The target is a phosphoserine phosphatase from Jeotgalibacillus campisalis.

Target sequence: MIATEDYYVCILADGLGSGTYAHEASSAACDVVSMHHEEDVETLMNRCNDSLLKKRGAAVAIVKVDFTTKVVQYSCVGNVRFYFYSHDGTLTYPLPVTGYLSGRKQTFKTQEFLYGEGSSFLLHSDGLELTRVRPMLQPQHSLDYISSQLESIVRGTDDTTFVIGRLP

Starting binder, a minibinder of 88 residues: HSKSVPKGFEIIAKVIFQKPGLTVTQTLKLTPEDPENSTLIFRSERITPKGKEIEEEKRKVPIEDAGEAYNKAVKKARKEFEKLAKEQ

Here is the predicted structure of the unmutated complex.
Amino acid sequence: MIATEDYYVCILADGLGSGTYAHEASSAACDVVSMHHEEDVETLMNRCNDSLLKKRGAAVAIVKVDFTTKVVQYSCVGNVRFYFYSHDGTLTYPLPVTGYLSGRKQTFKTQEFLYGEGSSFLLHSDGLELTRVRPMLQPQHSLDYISSQLESIVRGTDDTTFVIGRLP
Amino acid sequence: HSKSVPKGFEIIAKVIFQKPGLTVTQTLKLTPEDPENSTLIFRSERITPKGKEIEEEKRKVPIEDAGEAYNKAVKKARKEFEKLAKEQ
């Protein structure tokens, strides 16, 4: 994750396979964001893809929140899930692109969401199965409350990663 | 001069490493702070058949250092999970 006074960028990368090869792929994608976080999400996705050439692939999701334009950018390839709860009560959840990044030529879908104060998002790996996202992401719920609810539904047989954000 | 995130912005990031009988959790909470720093709360939790252990640290850091600090904490938690997993 990278945060500045102007924006926040988060990457979730899950390398294919296990052990050293999976870690190598995940690390390469995360390093791209660390070095180039000022760029837009489509550019970052392309750089992550390029970094995975000759490596095992990875599922990658990138979220960038721009505090100046009030826009959230999102792109994903793989089975990572993203939910955006707008301040007006609208829940949006983009369908992920199937597959993984591997350095091969690929198209990405980048989506943008205009947000207002109090909007929230959830990004998570496939260690969670959510059935009632809208009640969970209600604006009166603290992030600590949401985190505790997510922990209670973790499958318990694989690694799980999630990020919850409240937008200014 | 301020390096803090905007007022009202909050993040909780969590990684949970699991197998039957063993859970290692690493959490980062990022909240707005005074004009110079953001508050980072690091929480590590280990759940084994013998019990539950919790460590918590609050740090005020320049916002540009938050990502590296979190990555180090996650690496430490992964290594601890792998060590404990071998002992089972």

Every structure described here is a computer model, and every effect is read from how a structure prediction model scores the interface, not from a laboratory measurement.

The first step makes two substitutions in the binder's first strand, I11L+K19R. Together they are predicted to be neutral, so the starting design remains the current lead. I11 lies against the target's Y8, F121 and V163, a greasy patch that welcomes a hydrophobic side chain. L11 keeps Y8 and V163, gives up F121 and reaches the target's M1 instead. Position 19 has no lasting contact with the target as either lysine or arginine. The likely reason for the even result is that each change preserves character: hydrophobic for hydrophobic, positive for positive.

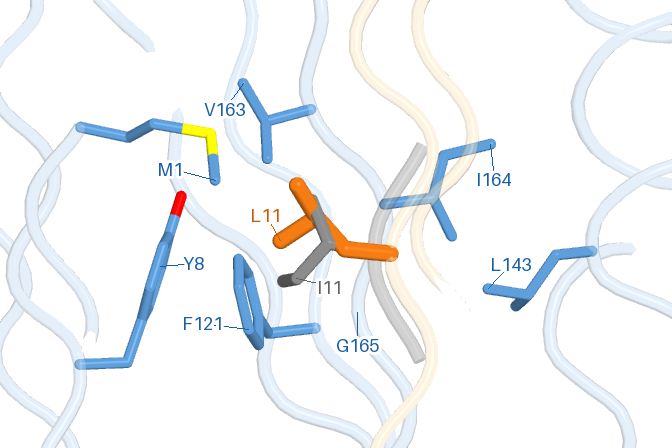
Close-up of I11L, with the old side chain in gray, the new one in orange and target residues, including M1, Y8, F121 and V163, in blue. Each close-up shows one of several predicted models, with close polar atoms joined by dashes; only those that persist from model to model count as bonds in the text.

The next step is F17L, near the end of the same strand. The design is less likely to bind, by the model, and the substitution is not carried forward. F17 rests against the target's D159, and so does L17, so the local contact survives. The differences lie elsewhere: K14 loses its hydrogen bond to the target's S147 and L28 leaves the target's M1, while the binder's S4 gains hydrogen bonds to the target's E5. The loss of the aromatic ring may matter, but the contacts at position 17 do not show why.

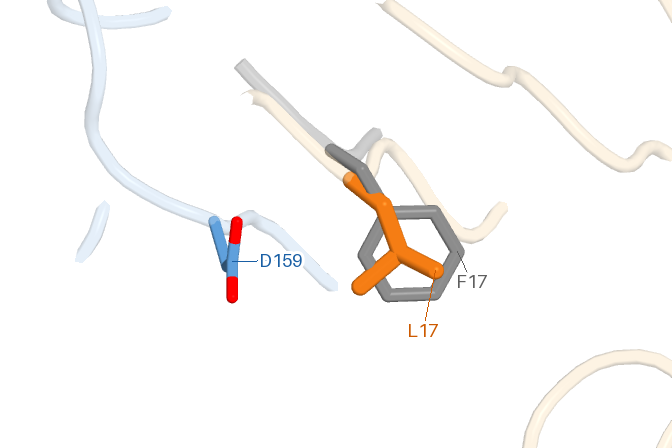
Close-up of F17L beside the target's D159.

S44E, in the binder's third strand, is computed to be unfavorable, and the current lead is still the starting design. Neither S44 nor E44 meets the target, so the substitution trades a small polar side chain for a larger, negatively charged one outside the direct interface. Elsewhere, L28 loses its contact with the target's M1, while I16 gains one with V154. These shifts are too modest to explain the result, which is a reminder that a residue can affect a prediction without touching the partner.

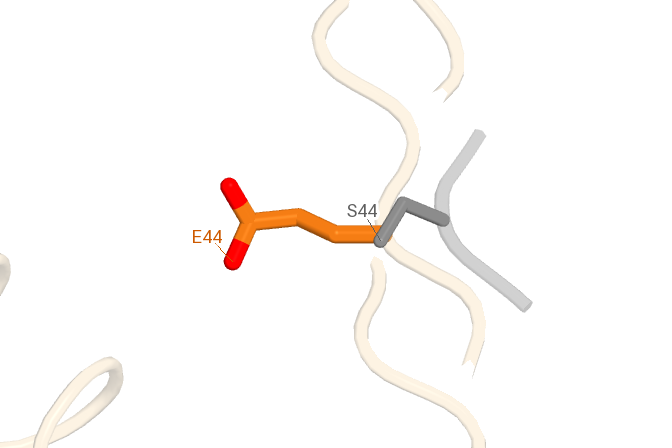
Close-up of S44E, where no target residue is near enough to be drawn.

H1M changes the first residue of the binder, in a flexible loop. It is predicted to be beneficial, and the design carrying it becomes the current lead. The polar ring of histidine gives way to a flexible, hydrophobic side chain, yet neither residue has a lasting contact with the target, and no other contact changes. The contacts therefore leave the gain unexplained, and it would be unwise to read it as a new grip on the target.

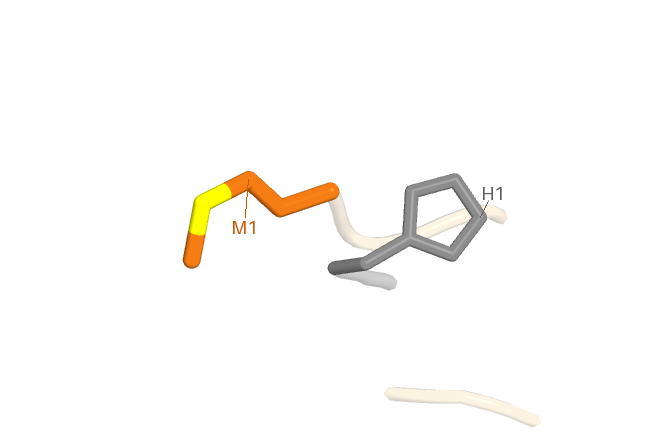
Close-up of H1M, where no target residue is near enough to be drawn.

G67I places a large hydrophobic side chain on the binder's first helix, where there was only a glycine. The substitution is expected to reduce affinity, so G67 is kept. Glycine does no more than graze the target's M1, whereas I67 presses against both M1 and I2 of the target. By contact alone this looks like an improvement. A plausible inference is that the added bulk crowds a place where the helix runs close to the target, so that the extra contact costs more than it returns.

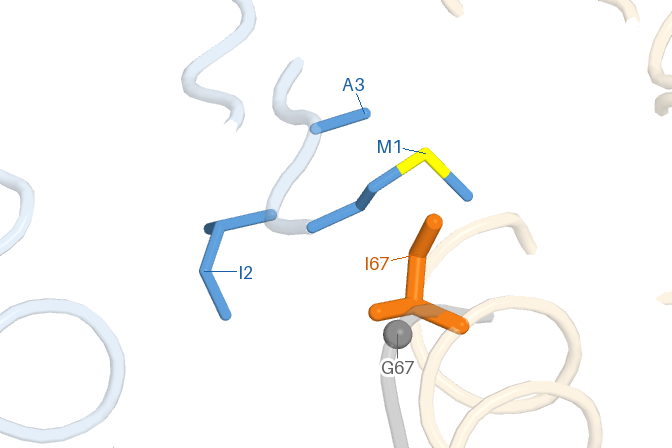
Close-up of G67I near the target's M1, I2 and A3.

K3R, in the loop leading to the first strand, is predicted to be neutral, and the current lead stands. Both K3 and R3 only brush the target's E5. Since lysine and arginine are both positively charged, either should suit an acidic neighbor, which probably explains why so little changes. The one contact lost is at a distance: the side chain of Q18 no longer hydrogen-bonds to the backbone of the target's G156.

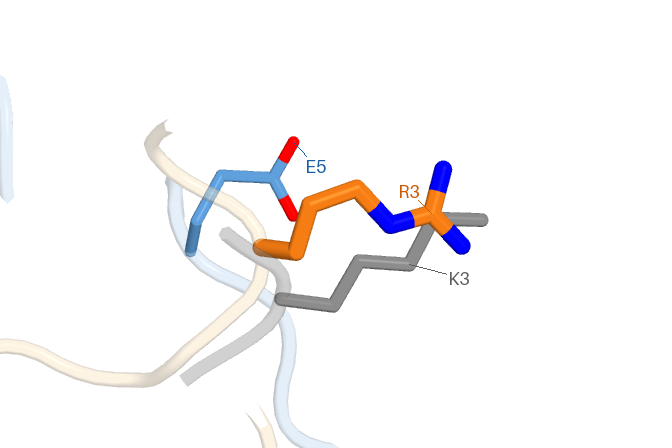
Close-up of K3R near the target's E5.

F17Y returns to position 17, this time in the lead that carries H1M. The model sees no real difference in binding, and F17 stays. The tyrosine lies against the target's D159 just as the phenylalanine does, and no contact is gained or lost elsewhere. Tyrosine keeps the aromatic ring and adds a hydroxyl group, but the model shows no hydrogen bond from it. With the ring and its contact both preserved, an even result is reasonable.

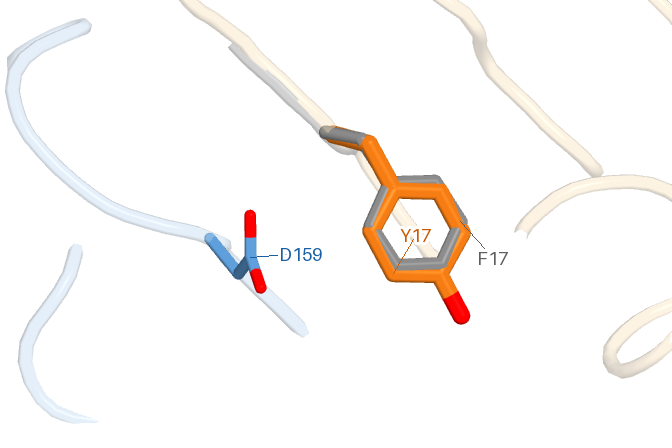
Close-up of F17Y beside the target's D159.

F17L is now tried again, in the current lead rather than the starting design. Here it is computed to be neither favorable nor unfavorable, and it is not adopted. Once more L17 keeps the contact with the target's D159, and this time no other contact shifts. The earlier loss therefore cannot be put down simply to the missing aromatic ring. The effect of leucine appears to depend on the rest of the design, or to be small enough for the prediction to waver.

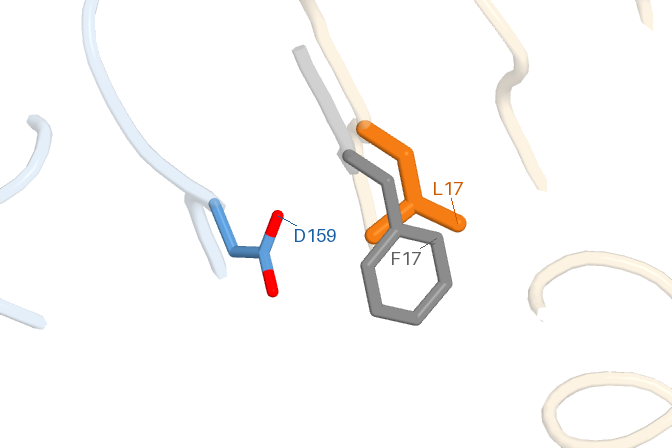
Close-up of F17L in the newer lead, beside the target's D159.

G8L+L28M pairs a loop residue with one in the second strand. The combination is predicted neither to stabilize nor to destabilize the complex, and the lead does not change. G8 lightly touches the target's R166, L167 and P168; L8 settles against E117 and P168. At position 28, leucine and methionine both cover the target's M1, as expected of two hydrophobic side chains of similar size. Meanwhile V15 loses its contact with the target's T161. Because the substitutions arrive together, a small gain from one could be hiding a small loss from the other.

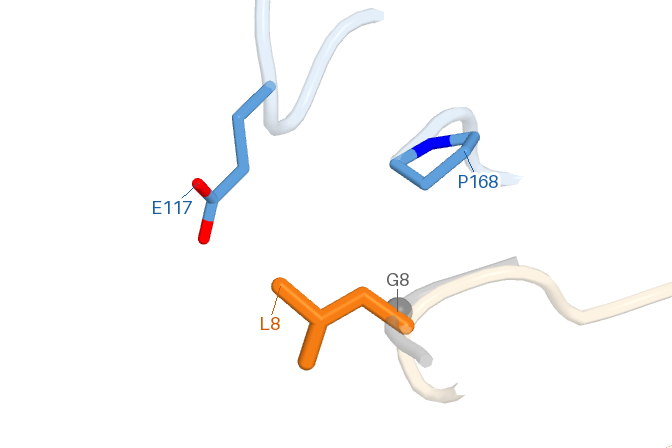
Close-up of G8L near the target's E117 and P168.

I12L+I16W alters two positions on the first strand. The pair is predicted to be neutral, and both isoleucines remain. L12 keeps the target's L143 and S147, exchanges D144 for F162, and retains its backbone pairing with I164. W16 does far more than I16, whose only contact is a backbone hydrogen bond with T160: the tryptophan keeps that bond and also covers E151, V154, T160 and F162. Against this, K14 loses its hydrogen bond to S147, V15 leaves T161 and F17 leaves D159. The new contacts may simply be paid for by those lost around them.

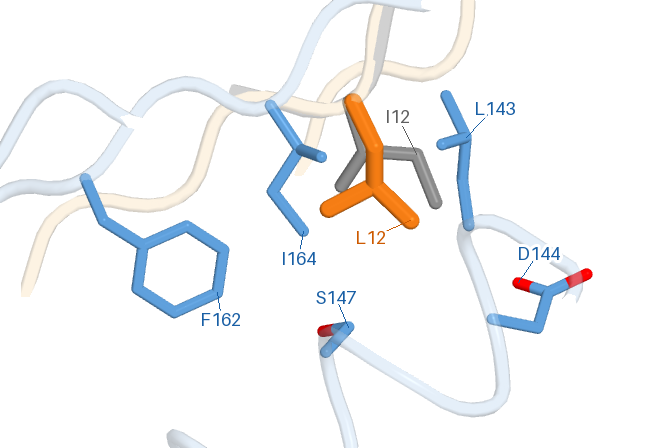
Close-up of I12L among the target's L143, D144, S147, F162 and I164.

F17L+K19L puts leucine at two nearby positions, and the model rates the result level with the current lead, which is retained. L17 now only skims the target's D159, and position 19 remains without a lasting contact even after its positive charge is replaced by a hydrophobic side chain. At the binder's start, S2 and S4 gain contacts with the target's E5, while F9 loses L167, K14 loses its hydrogen bond to S147 and L28 loses M1. Gains at one end of the interface may offset losses along the rest, though the pair cannot be separated here.

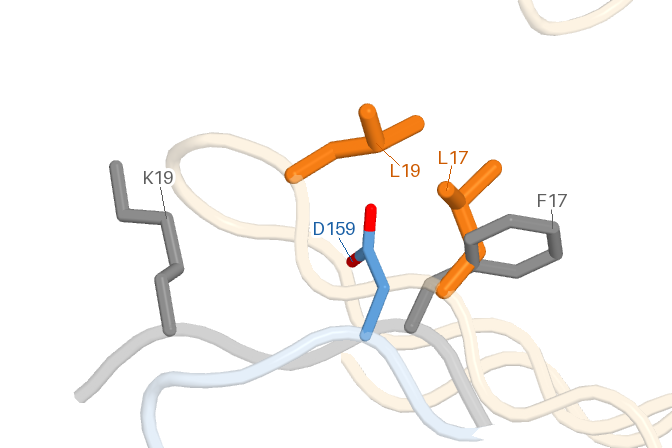
Close-up of F17L, from the pair F17L+K19L, beside the target's D159.

S38V+I63V joins a substitution in the third strand to one in the first helix. The design is more likely to bind, by the model, and it becomes the current lead with both changes. Position 38 does not contact the target before or after, so any benefit from V38 would have to be indirect. At position 63, isoleucine lies against the target's A3, and the slightly smaller valine meets both A3 and T4. That is a good match of size to small neighbors, but two hydrogen bonds, from K14 to S147 and from Q18 to the backbone of G156, disappear. The improvement belongs to the pair, and which member supplies it is unknown.

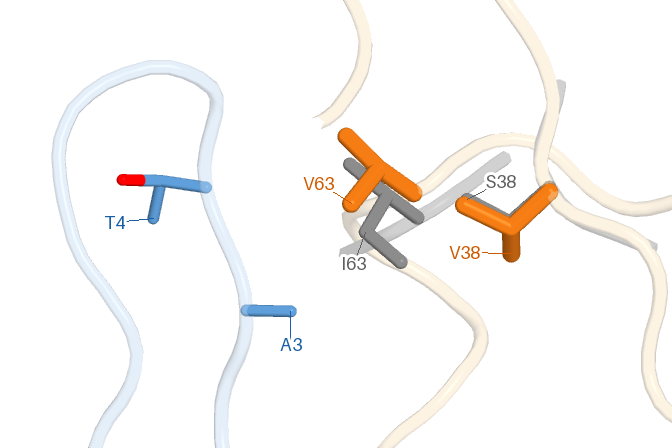
Close-up of S38V+I63V, with the target's A3 and T4.

F9Y, in the loop just before the first strand, is predicted to be neutral, so F9 is kept. Phenylalanine sits among the target's Y8, F67, L167 and P168, a largely hydrophobic and aromatic setting. Tyrosine holds all four and adds R166, while I16 gains a contact with E151. The ring, common to both residues, probably does most of the work, and the extra hydroxyl group brings no computed advantage.

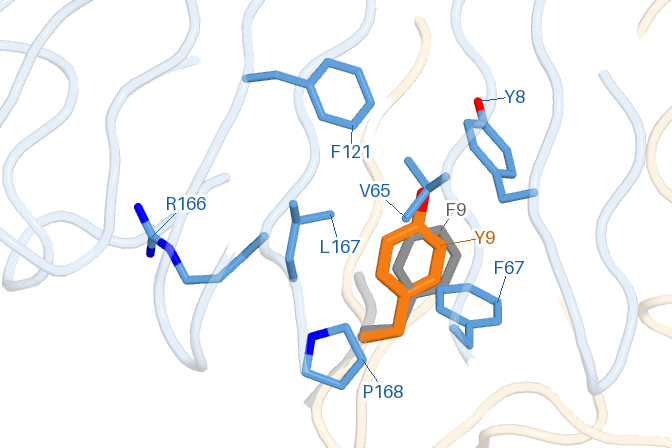
Close-up of F9Y among the target's Y8, F67, R166, L167 and P168.

V5I adds a single carbon to a side chain in the opening loop, and it is predicted to be strongly deleterious. The current lead keeps V5. Valine packs against the aromatic ring of the target's F67. Isoleucine loses that contact and makes only glancing ones with A3, T4 and E5. Both side chains are hydrophobic, so polarity is not the issue; the likelier inference is that the larger one does not fit beside F67.

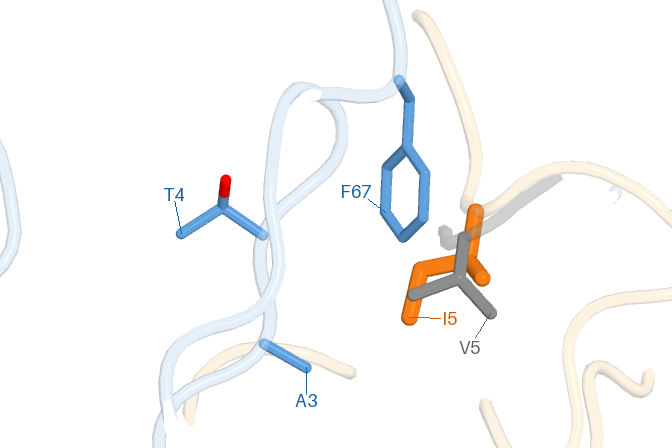
Close-up of V5I near the target's A3, T4 and F67.

I16L, in the first strand, is expected to leave affinity essentially unchanged, and I16 stays. The backbone hydrogen bond with the target's T160 persists, and the leucine side chain adds contacts with V154 and T160. K14 gains a hydrogen bond to S147 but no longer packs against E151. As this position's main link to the target runs through the backbone, the choice of hydrophobic side chain may matter little.

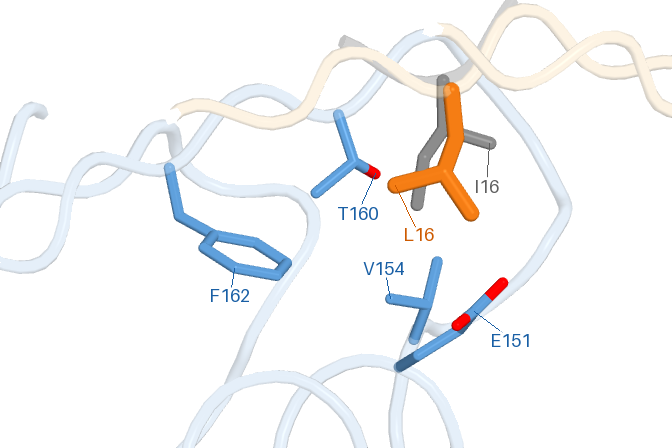
Close-up of I16L near the target's E151, V154, T160 and F162.

The best design overall is therefore the starting binder with H1M, S38V and I63V, and it is predicted to bind far better than the starting design.

Final binder: MSKSVPKGFEIIAKVIFQKPGLTVTQTLKLTPEDPENVTLIFRSERITPKGKEIEEEKRKVPVEDAGEAYNKAVKKARKEFEKLAKEQ

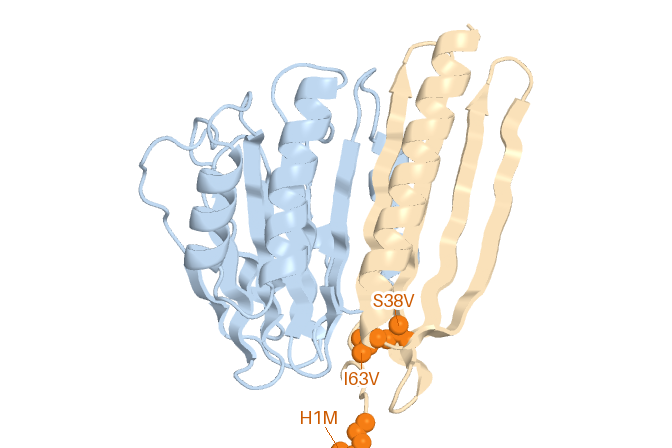
The whole final complex, with the target in pale blue, the binder in pale orange and the side chains that differ from the start shown as orange spheres.

What the predictions favor in a binder for this target is, first, a strand that pairs with the target's edge. The binder's E10, I12, K14 and I16 make backbone hydrogen bonds with the target's R166, I164, F162 and T160, and these anchor the interface. Around them, positions 9, 11 and 12 call for hydrophobic side chains: an aromatic ring at 9, facing F67 and P168, and isoleucine or leucine at 11, though leucine at 11 and 12 was tried only alongside other changes. Position 5 wants valine, small enough to stay beside F67, and position 63 accepts a compact hydrophobic residue near A3 and T4.

Charge matters at the rim. K14 forms a salt bridge with E151 and K29 one with D144, so positive side chains look sensible there, although neither position was varied. At position 3, lysine and arginine serve equally well near E5. Position 17 is tolerant of tyrosine, and of leucine with some doubt, since leucine looked unfavorable in the starting design.

The predictions advise against extra bulk at positions 5 and 67, and against a negative charge at position 44. They also caution against counting contacts: I67 and W16 both gain them without any predicted benefit, while H1M helps without touching the target at all.